A nanobody against an unannotated Verrucomicrobiota protein

Target sequence: MNVEENENIKQLLATNATLVQQKKALGWLADYCEESYILNLPPSTAALTALEKYAKKAKADAALKRRAAKLAKQYKLR

Starting nanobody (VHH): QVQLVESGGGLVQPGGSLRLSCAASGSISSIRLMGWYRQAPGEQRESVASMLTEGFALYADSVKGRFTISRDNAKNTVALQMNSLKPEDTAVYYCHARQRSGGVSTDYWGQGTQVTVSS

Modelled complex:
Amino acid sequence: MNVEENENIKQLLATNATLVQQKKALGWLADYCEESYILNLPPSTAALTALEKYAKKAKADAALKRRAAKLAKQYKLR
Amino acid sequence: QVQLVESGGGLVQPGGSLRLSCAASGSISSIRLMGWYRQAPGEQRESVASMLTEGFALYADSVKGRFTISRDNAKNTVALQMNSLKPEDTAVYYCHARQRSGGVSTDYWGQGTQVTVSS
């Protein structure tokens, strides 16, 4: 796994991550998923799993959770 | 506003190498990614390589192991090193940048540079 991918997954799911850190990590993962799709490549299982986990976090921003769920649904069955 | 200027195209024999460069100028601080597309005559434009951040690159399967995308932050340039070139790599190559500001994404394109791989 690429170091930068791992760092963004870790930051998205960290219990002590700030809202700003969560937004940045989610944005990075969104760009990654879109570029993978454009290049006709599946996003990594780790990235899709992280998005699904984030969407189910009890104490995360509702709008960000909705975005994560939408991304996971959009790119999971590719 | 972002301006992209490509250079480095040309004619090369099969198995040869070329290095494309793209200089970005203007309001570049919010560029999220840069990459390269190509378009051969009679075909649709296709993505070749993208760099999401300085250290993370994605490649089309057709160029993996032969092409390398890189970025020089001091010069605000992105480059595509193309090795082991094949006739099917013949195309106009376009530099691409995506800027994201306030939730809105904007795509910028260079003018294109011709790469011809022929005996």

The target is an unannotated protein from Verrucomicrobiota, or possibly one domain of it. Residues are numbered sequentially along each chain, not by an antibody scheme. All structures and changes in binding described here come from computation, not measurement.

The site is mostly helical, and sets the target's hydrophobic W28, Y32 and L39 among its acidic E4, D31, E34 and E35. In the starting complex, L52, F56 and L58 of the binder's CDR2 cover the hydrophobic residues, while S50 and T53 hydrogen-bond to target E35 and E4, respectively. From CDR1, L33 rests against target E35 and R32 forms a salt bridge with D31. From CDR3, R98 pairs with target E34 and E35. Each variant is made from and compared with the template, the best design up to that point. All mutations are in the binder.

1. Y59S is predicted to leave binding about the same. This CDR2 position only grazes target L39 and L41, whether it holds tyrosine or serine, so the ring appears to contribute little. The template stays as it is.

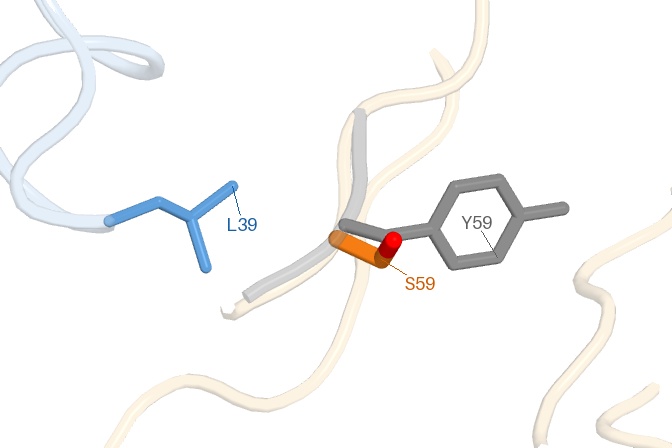
Y59S beside target L39, with the old side chain in gray, the new one in orange and the target in blue. In every panel, a dashed line is a polar contact in that particular model; the description keeps to bonds found in a majority of the models.

2. With L52K and Y59H, predicted affinity is much lower. In the template, L52 lies against target W28, D31, Y32 and E35. The variant cannot be placed reliably, so its contacts are unknown. Burying a lysine beside aromatic rings may cost more than the nearby acids repay, although the two mutations are not separated.

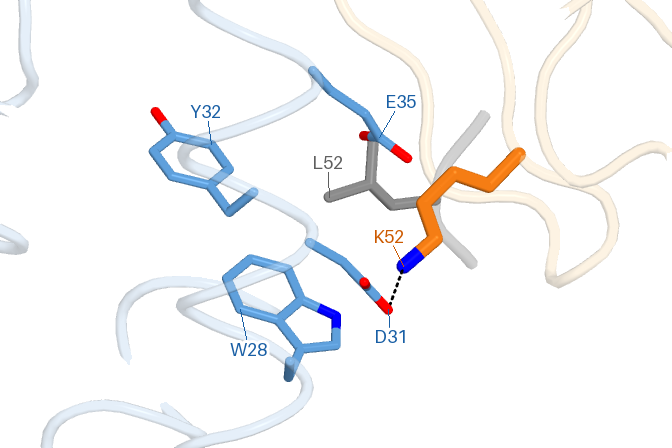
L52K among target W28, D31, Y32 and E35.

3. The variant carrying R32S and L52Y is predicted to bind far worse. No dependable model of the complex emerges. Serine cannot replace the arginine's salt bridge to target D31, and tyrosine may be too large for the leucine's place; either could be responsible.

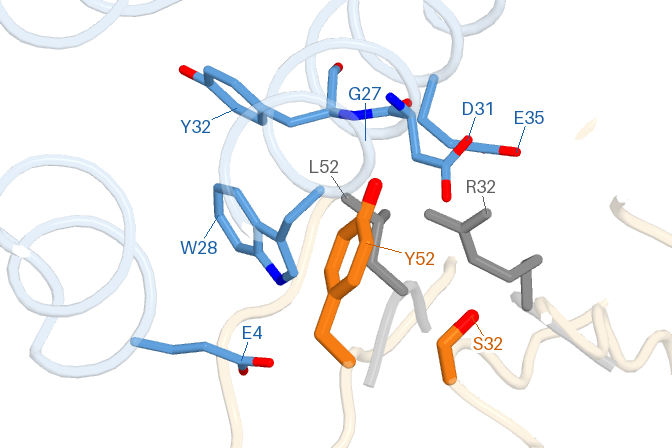
L52Y and R32S with target W28, D31, Y32, E35 and their neighbors.

4. Together, F56Y and R98L are predicted to destabilize the complex greatly. The first adds a hydroxyl to a ring that sits against target N2, W28 and Y32, and the second removes the charge that pairs with target E34 and E35. Both are plausible costs, but the new binding geometry is uncertain.

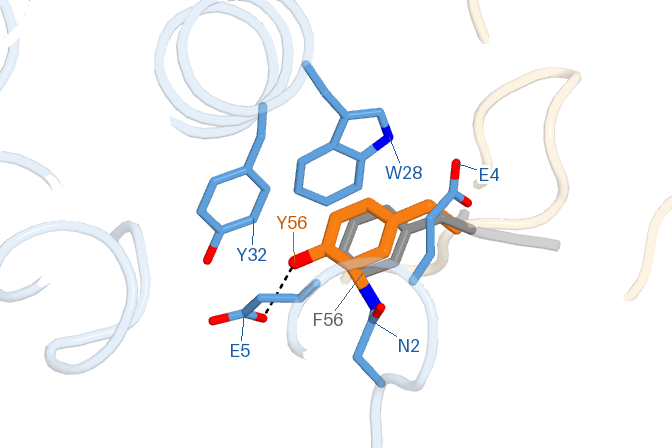
F56Y with target N2, E4, E5, W28 and Y32.

5. F56L is predicted to bind much more weakly. Leucine keeps the position hydrophobic, yet the nanobody no longer has a well-defined placement. This suggests that target W28 and Y32 need the broad, flat face of phenylalanine, and that hydrophobicity alone is insufficient.

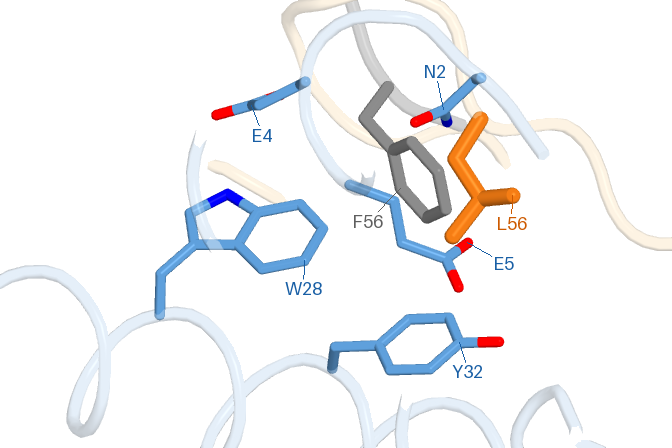
F56L with target N2, E4, E5, W28 and Y32.

6. G55S is predicted to improve binding. The CDR2 glycine only brushes target N2 and E4, whereas serine hydrogen-bonds to E4 through both backbone and side chain. A small hydroxyl donor suits a carboxylate, which probably explains the gain. This variant becomes the template.

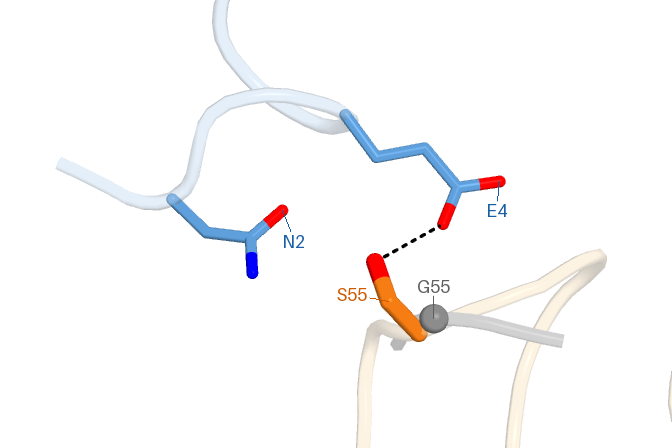
G55S beside target N2 and E4.

7. With Q99E and S105T, predicted affinity is essentially unchanged. Neither CDR3 position keeps a contact with the target, before or after. Elsewhere, binder L52 loses its packing on target E35 and binder T53 its hydrogen bond to target W28, apparently at little cost. Neither mutation is kept.

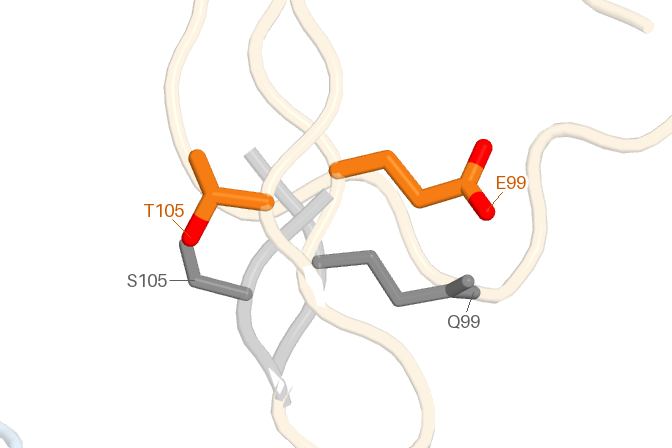
Q99E and S105T, with no target residue near enough to draw.

8. S55N and F56R are predicted to impair binding severely. In the template, S55 bonds to target E4, while F56 lies against N2, E5, W28 and Y32 and makes a backbone hydrogen bond to E4. The variant has no trustworthy bound arrangement. Losing the ring may be enough, as F56L suggests, even though arginine complements the surrounding charge.

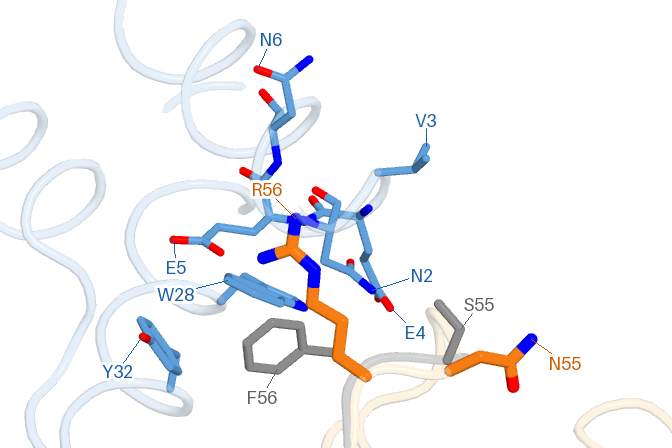
F56R and S55N overlaid on the template's pose, near target N2, E4, E5, W28 and Y32.

9. Predicted affinity is far lower with L52E and L58Q. Between them, the leucines cover the target helix from W28 to L39. The new contacts cannot be assigned, but polar replacements would weaken this hydrophobic cover, and a glutamate at 52 would face the like charges of target D31 and E35.

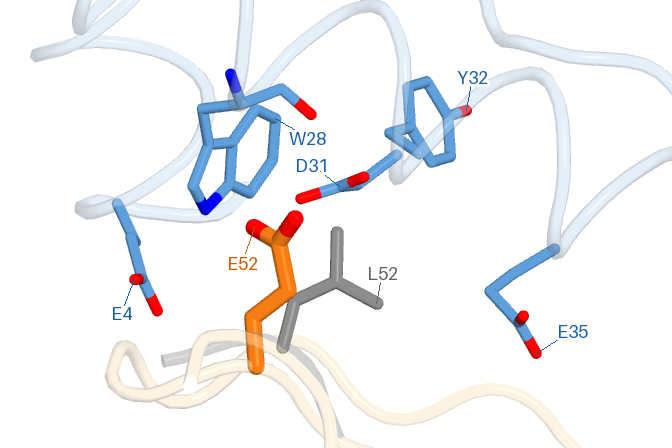
L52E overlaid on the template's pose, with target E4, W28, D31, Y32 and E35.

10. The combination of T53I and F56P is predicted to bind much worse. Isoleucine lacks the hydroxyl with which T53 bonds to target E4 and W28, while proline removes the aromatic ring and constrains the backbone. The complex is too uncertain to show which matters more.

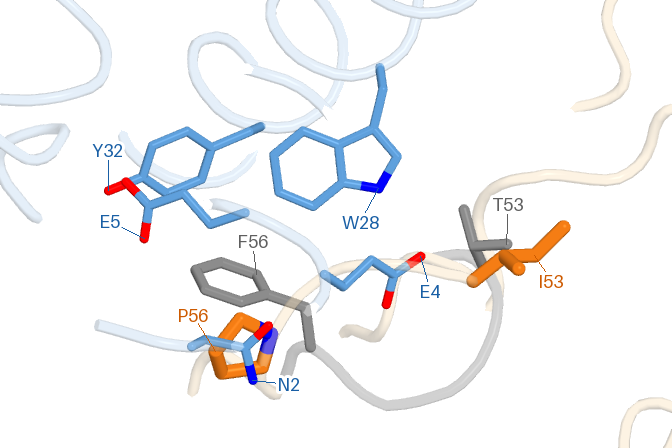
F56P and T53I overlaid on the template's pose, with target N2, E4, E5, W28 and Y32.

11. S101D is predicted to bind about as tightly as the template. Neither serine nor aspartate at this CDR3 position makes a lasting contact, which may be why an acidic site tolerates the added negative charge. The template is unchanged.

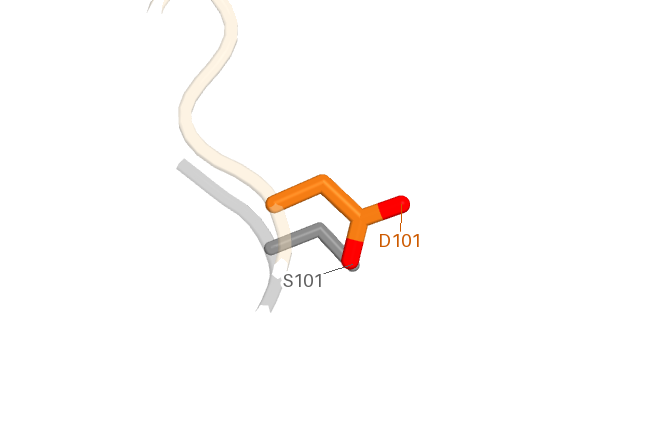
S101D, with no target residue near enough to draw.

12. S55E is predicted to bind more weakly. Glutamate makes a backbone hydrogen bond to target N2, but gives up serine's bonds to E4 and sets a negative charge beside it. The bonds from binder T53 to target W28 and from the F56 backbone to E4 also disappear. Trading a donor for a repelling carboxylate is the likely cause, and serine stays.

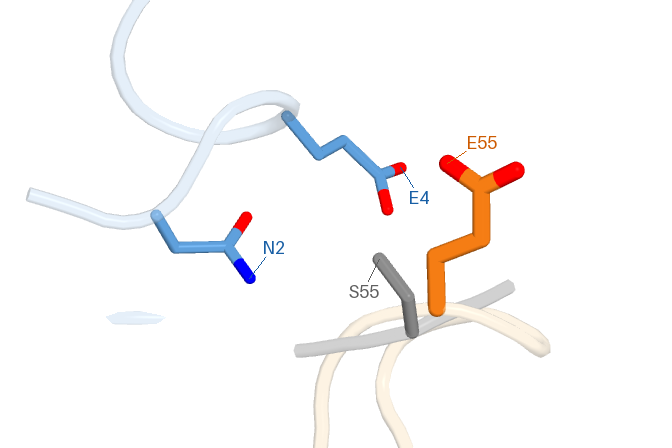
S55E beside target N2 and E4.

13. Q99E alone leaves predicted affinity about level and is not kept. The position still has no persistent contact. Binder T53 loses its bond to target W28, and S55 and F56 lose their backbone bonds to target E4. These bonds therefore seem dispensable, hinting that the value of S55 lies in its hydroxyl.

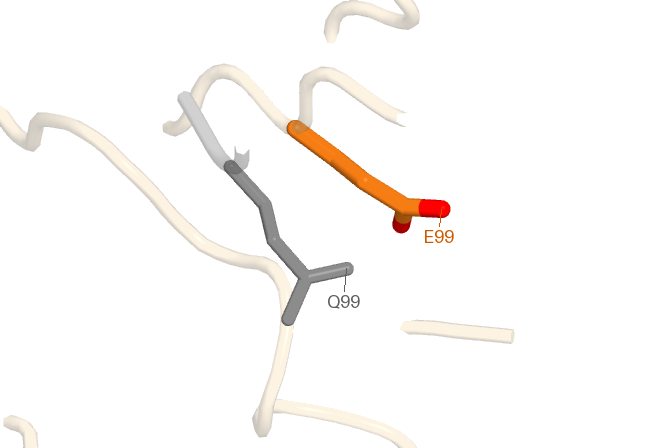
Q99E, with no target residue near enough to draw.

14. R32Y with S101D is predicted to bind far more tightly. The binder's new Y32 packs against target D31 in place of the salt bridge, while D101 makes no regular contact. Binder T53 gains packing on target W28, and binder R100 no longer sits near the like charge of target R67, although L52 and R98 lose their contacts with target E35. Since S101D alone is neutral, the tyrosine probably supplies the gain, perhaps by letting the interface settle differently. This variant, with both mutations, becomes the template.

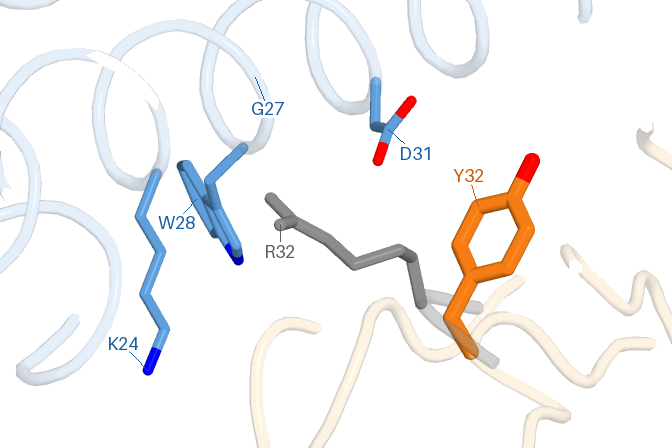
R32Y with target K24, G27, W28 and D31.

15. L33G and L58A are predicted to destabilize the complex markedly. Binder L33 rests on target E35, and L58 on target Y32, E35 and L39. Shortening both presumably strips away much of that packing, though the variant's position on the target is unresolved.

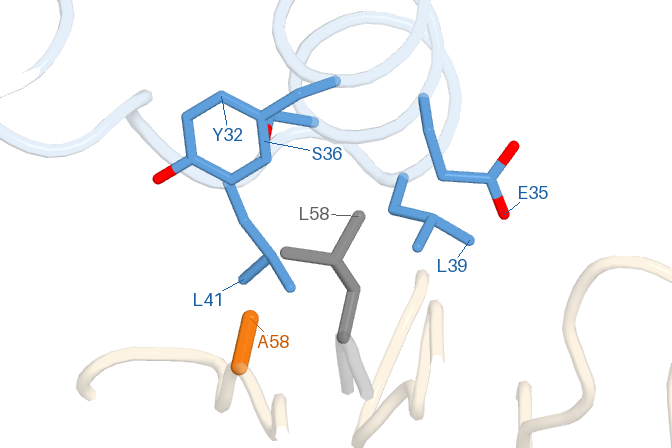
L58A with target Y32, E35, S36, L39 and L41.

16. With E54G and S105A, predicted affinity is much lower. Binder E54, in CDR2, makes a backbone hydrogen bond to target E4, which glycine scarcely reaches; position 105 remains without a stable contact. Binder L52 also loses its packing on target W28, and T53 its bonds to E4 and W28. A glycine that loosens CDR2 would explain this, but S105A cannot be excluded.

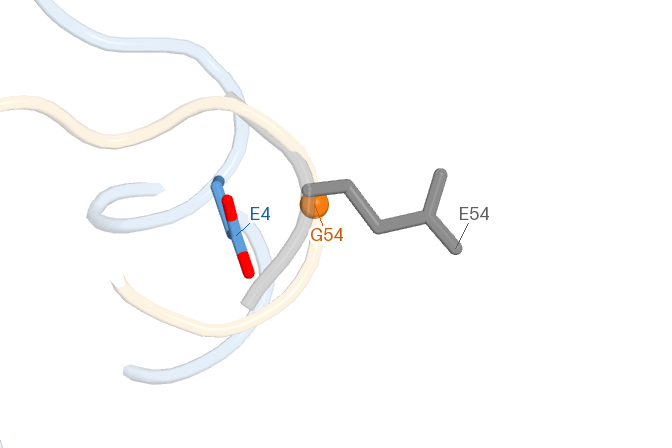
E54G beside target E4.

17. L33F is predicted to impair binding greatly. Phenylalanine lies against target E35 just as leucine does, and binder T53 loses its packing on target W28. The larger ring may shift the interface, but the contacts do not fully explain so large an effect.

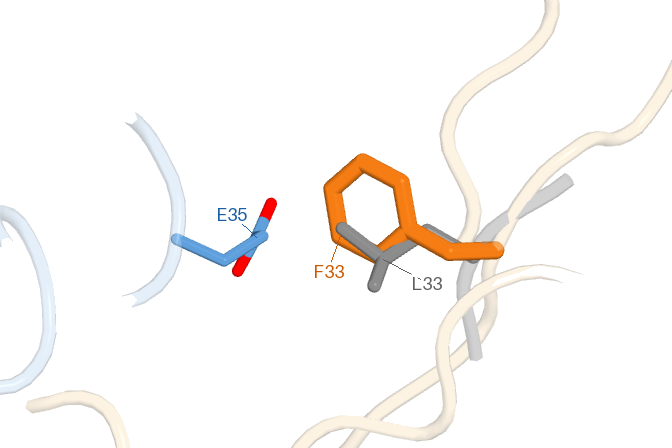
L33F against target E35.

18. The variant with T53S and F56G is predicted to bind far more weakly. Serine keeps the hydrogen bond to target E4 but loses threonine's contacts with W28. Glycine merely skims target N2 and E4, abandoning the surface that the ring covers, and binder E54 loses its backbone bond to E4. Both mutations withdraw contact from target W28, so both may contribute.

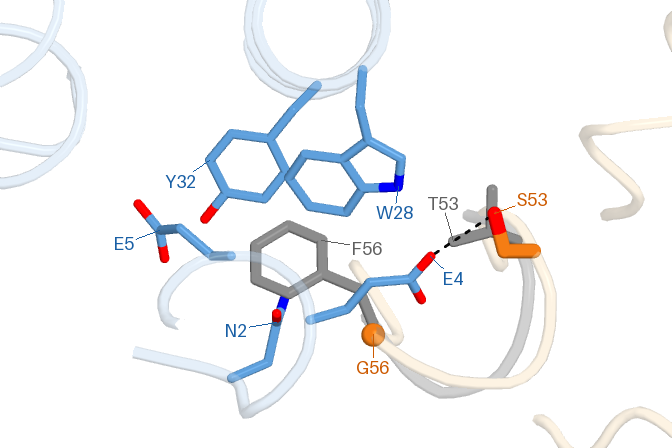
F56G and T53S with target N2, E4, E5, W28 and Y32.

19. F56G alone is predicted to bind far worse. No reliable bound structure is found. Removing the ring from target N2, E5, W28 and Y32 thus appears sufficient for a large loss, which leaves the effect of T53S undetermined.

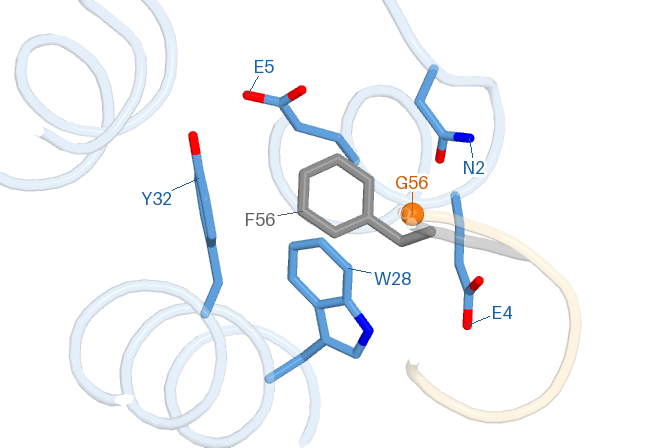
F56G overlaid on the template's pose, with target N2, E4, E5, W28 and Y32.

The best design is variant 14, which carries R32Y, G55S and S101D. It is predicted to bind far more tightly than the starting nanobody, and its interface is modelled with confidence.

Final sequence: QVQLVESGGGLVQPGGSLRLSCAASGSISSIYLMGWYRQAPGEQRESVASMLTESFALYADSVKGRFTISRDNAKNTVALQMNSLKPEDTAVYYCHARQRDGGVSTDYWGQGTQVTVSS

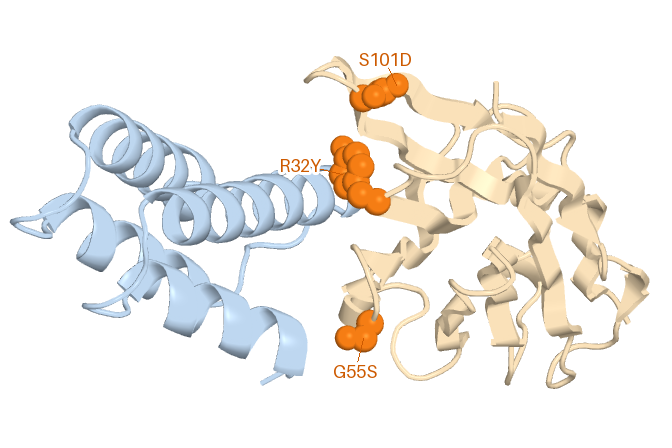
The final complex, with the target in pale blue, the binder in pale orange and the side chains that differ from the start as orange spheres.

Against this target, the predictions favor a hydrophobic CDR2 surface laid over target W28, Y32 and L39. Phenylalanine at binder position 56 has the clearest support, with leucines at 52 and 58 supported only by paired mutations. Beside that surface, they favor small hydroxyl donors facing target E4: serine at 55 and, less certainly, threonine at 53. In CDR1 they favor tyrosine at 32 against target D31, and leucine over phenylalanine at 33 against target E35. The final model also has binder S50 bonded to target E35, and binder R98 and R100 paired with target E34 and D31, though none of these is tested alone.

The predictions disfavor a smaller side chain at binder position 56 and an acid at 55, and probably also charge at 52, a short or polar residue at 58 and glycine at 54. Binder positions 59, 99 and 101 make little or no contact, and the single mutations tried there leave predicted binding about the same.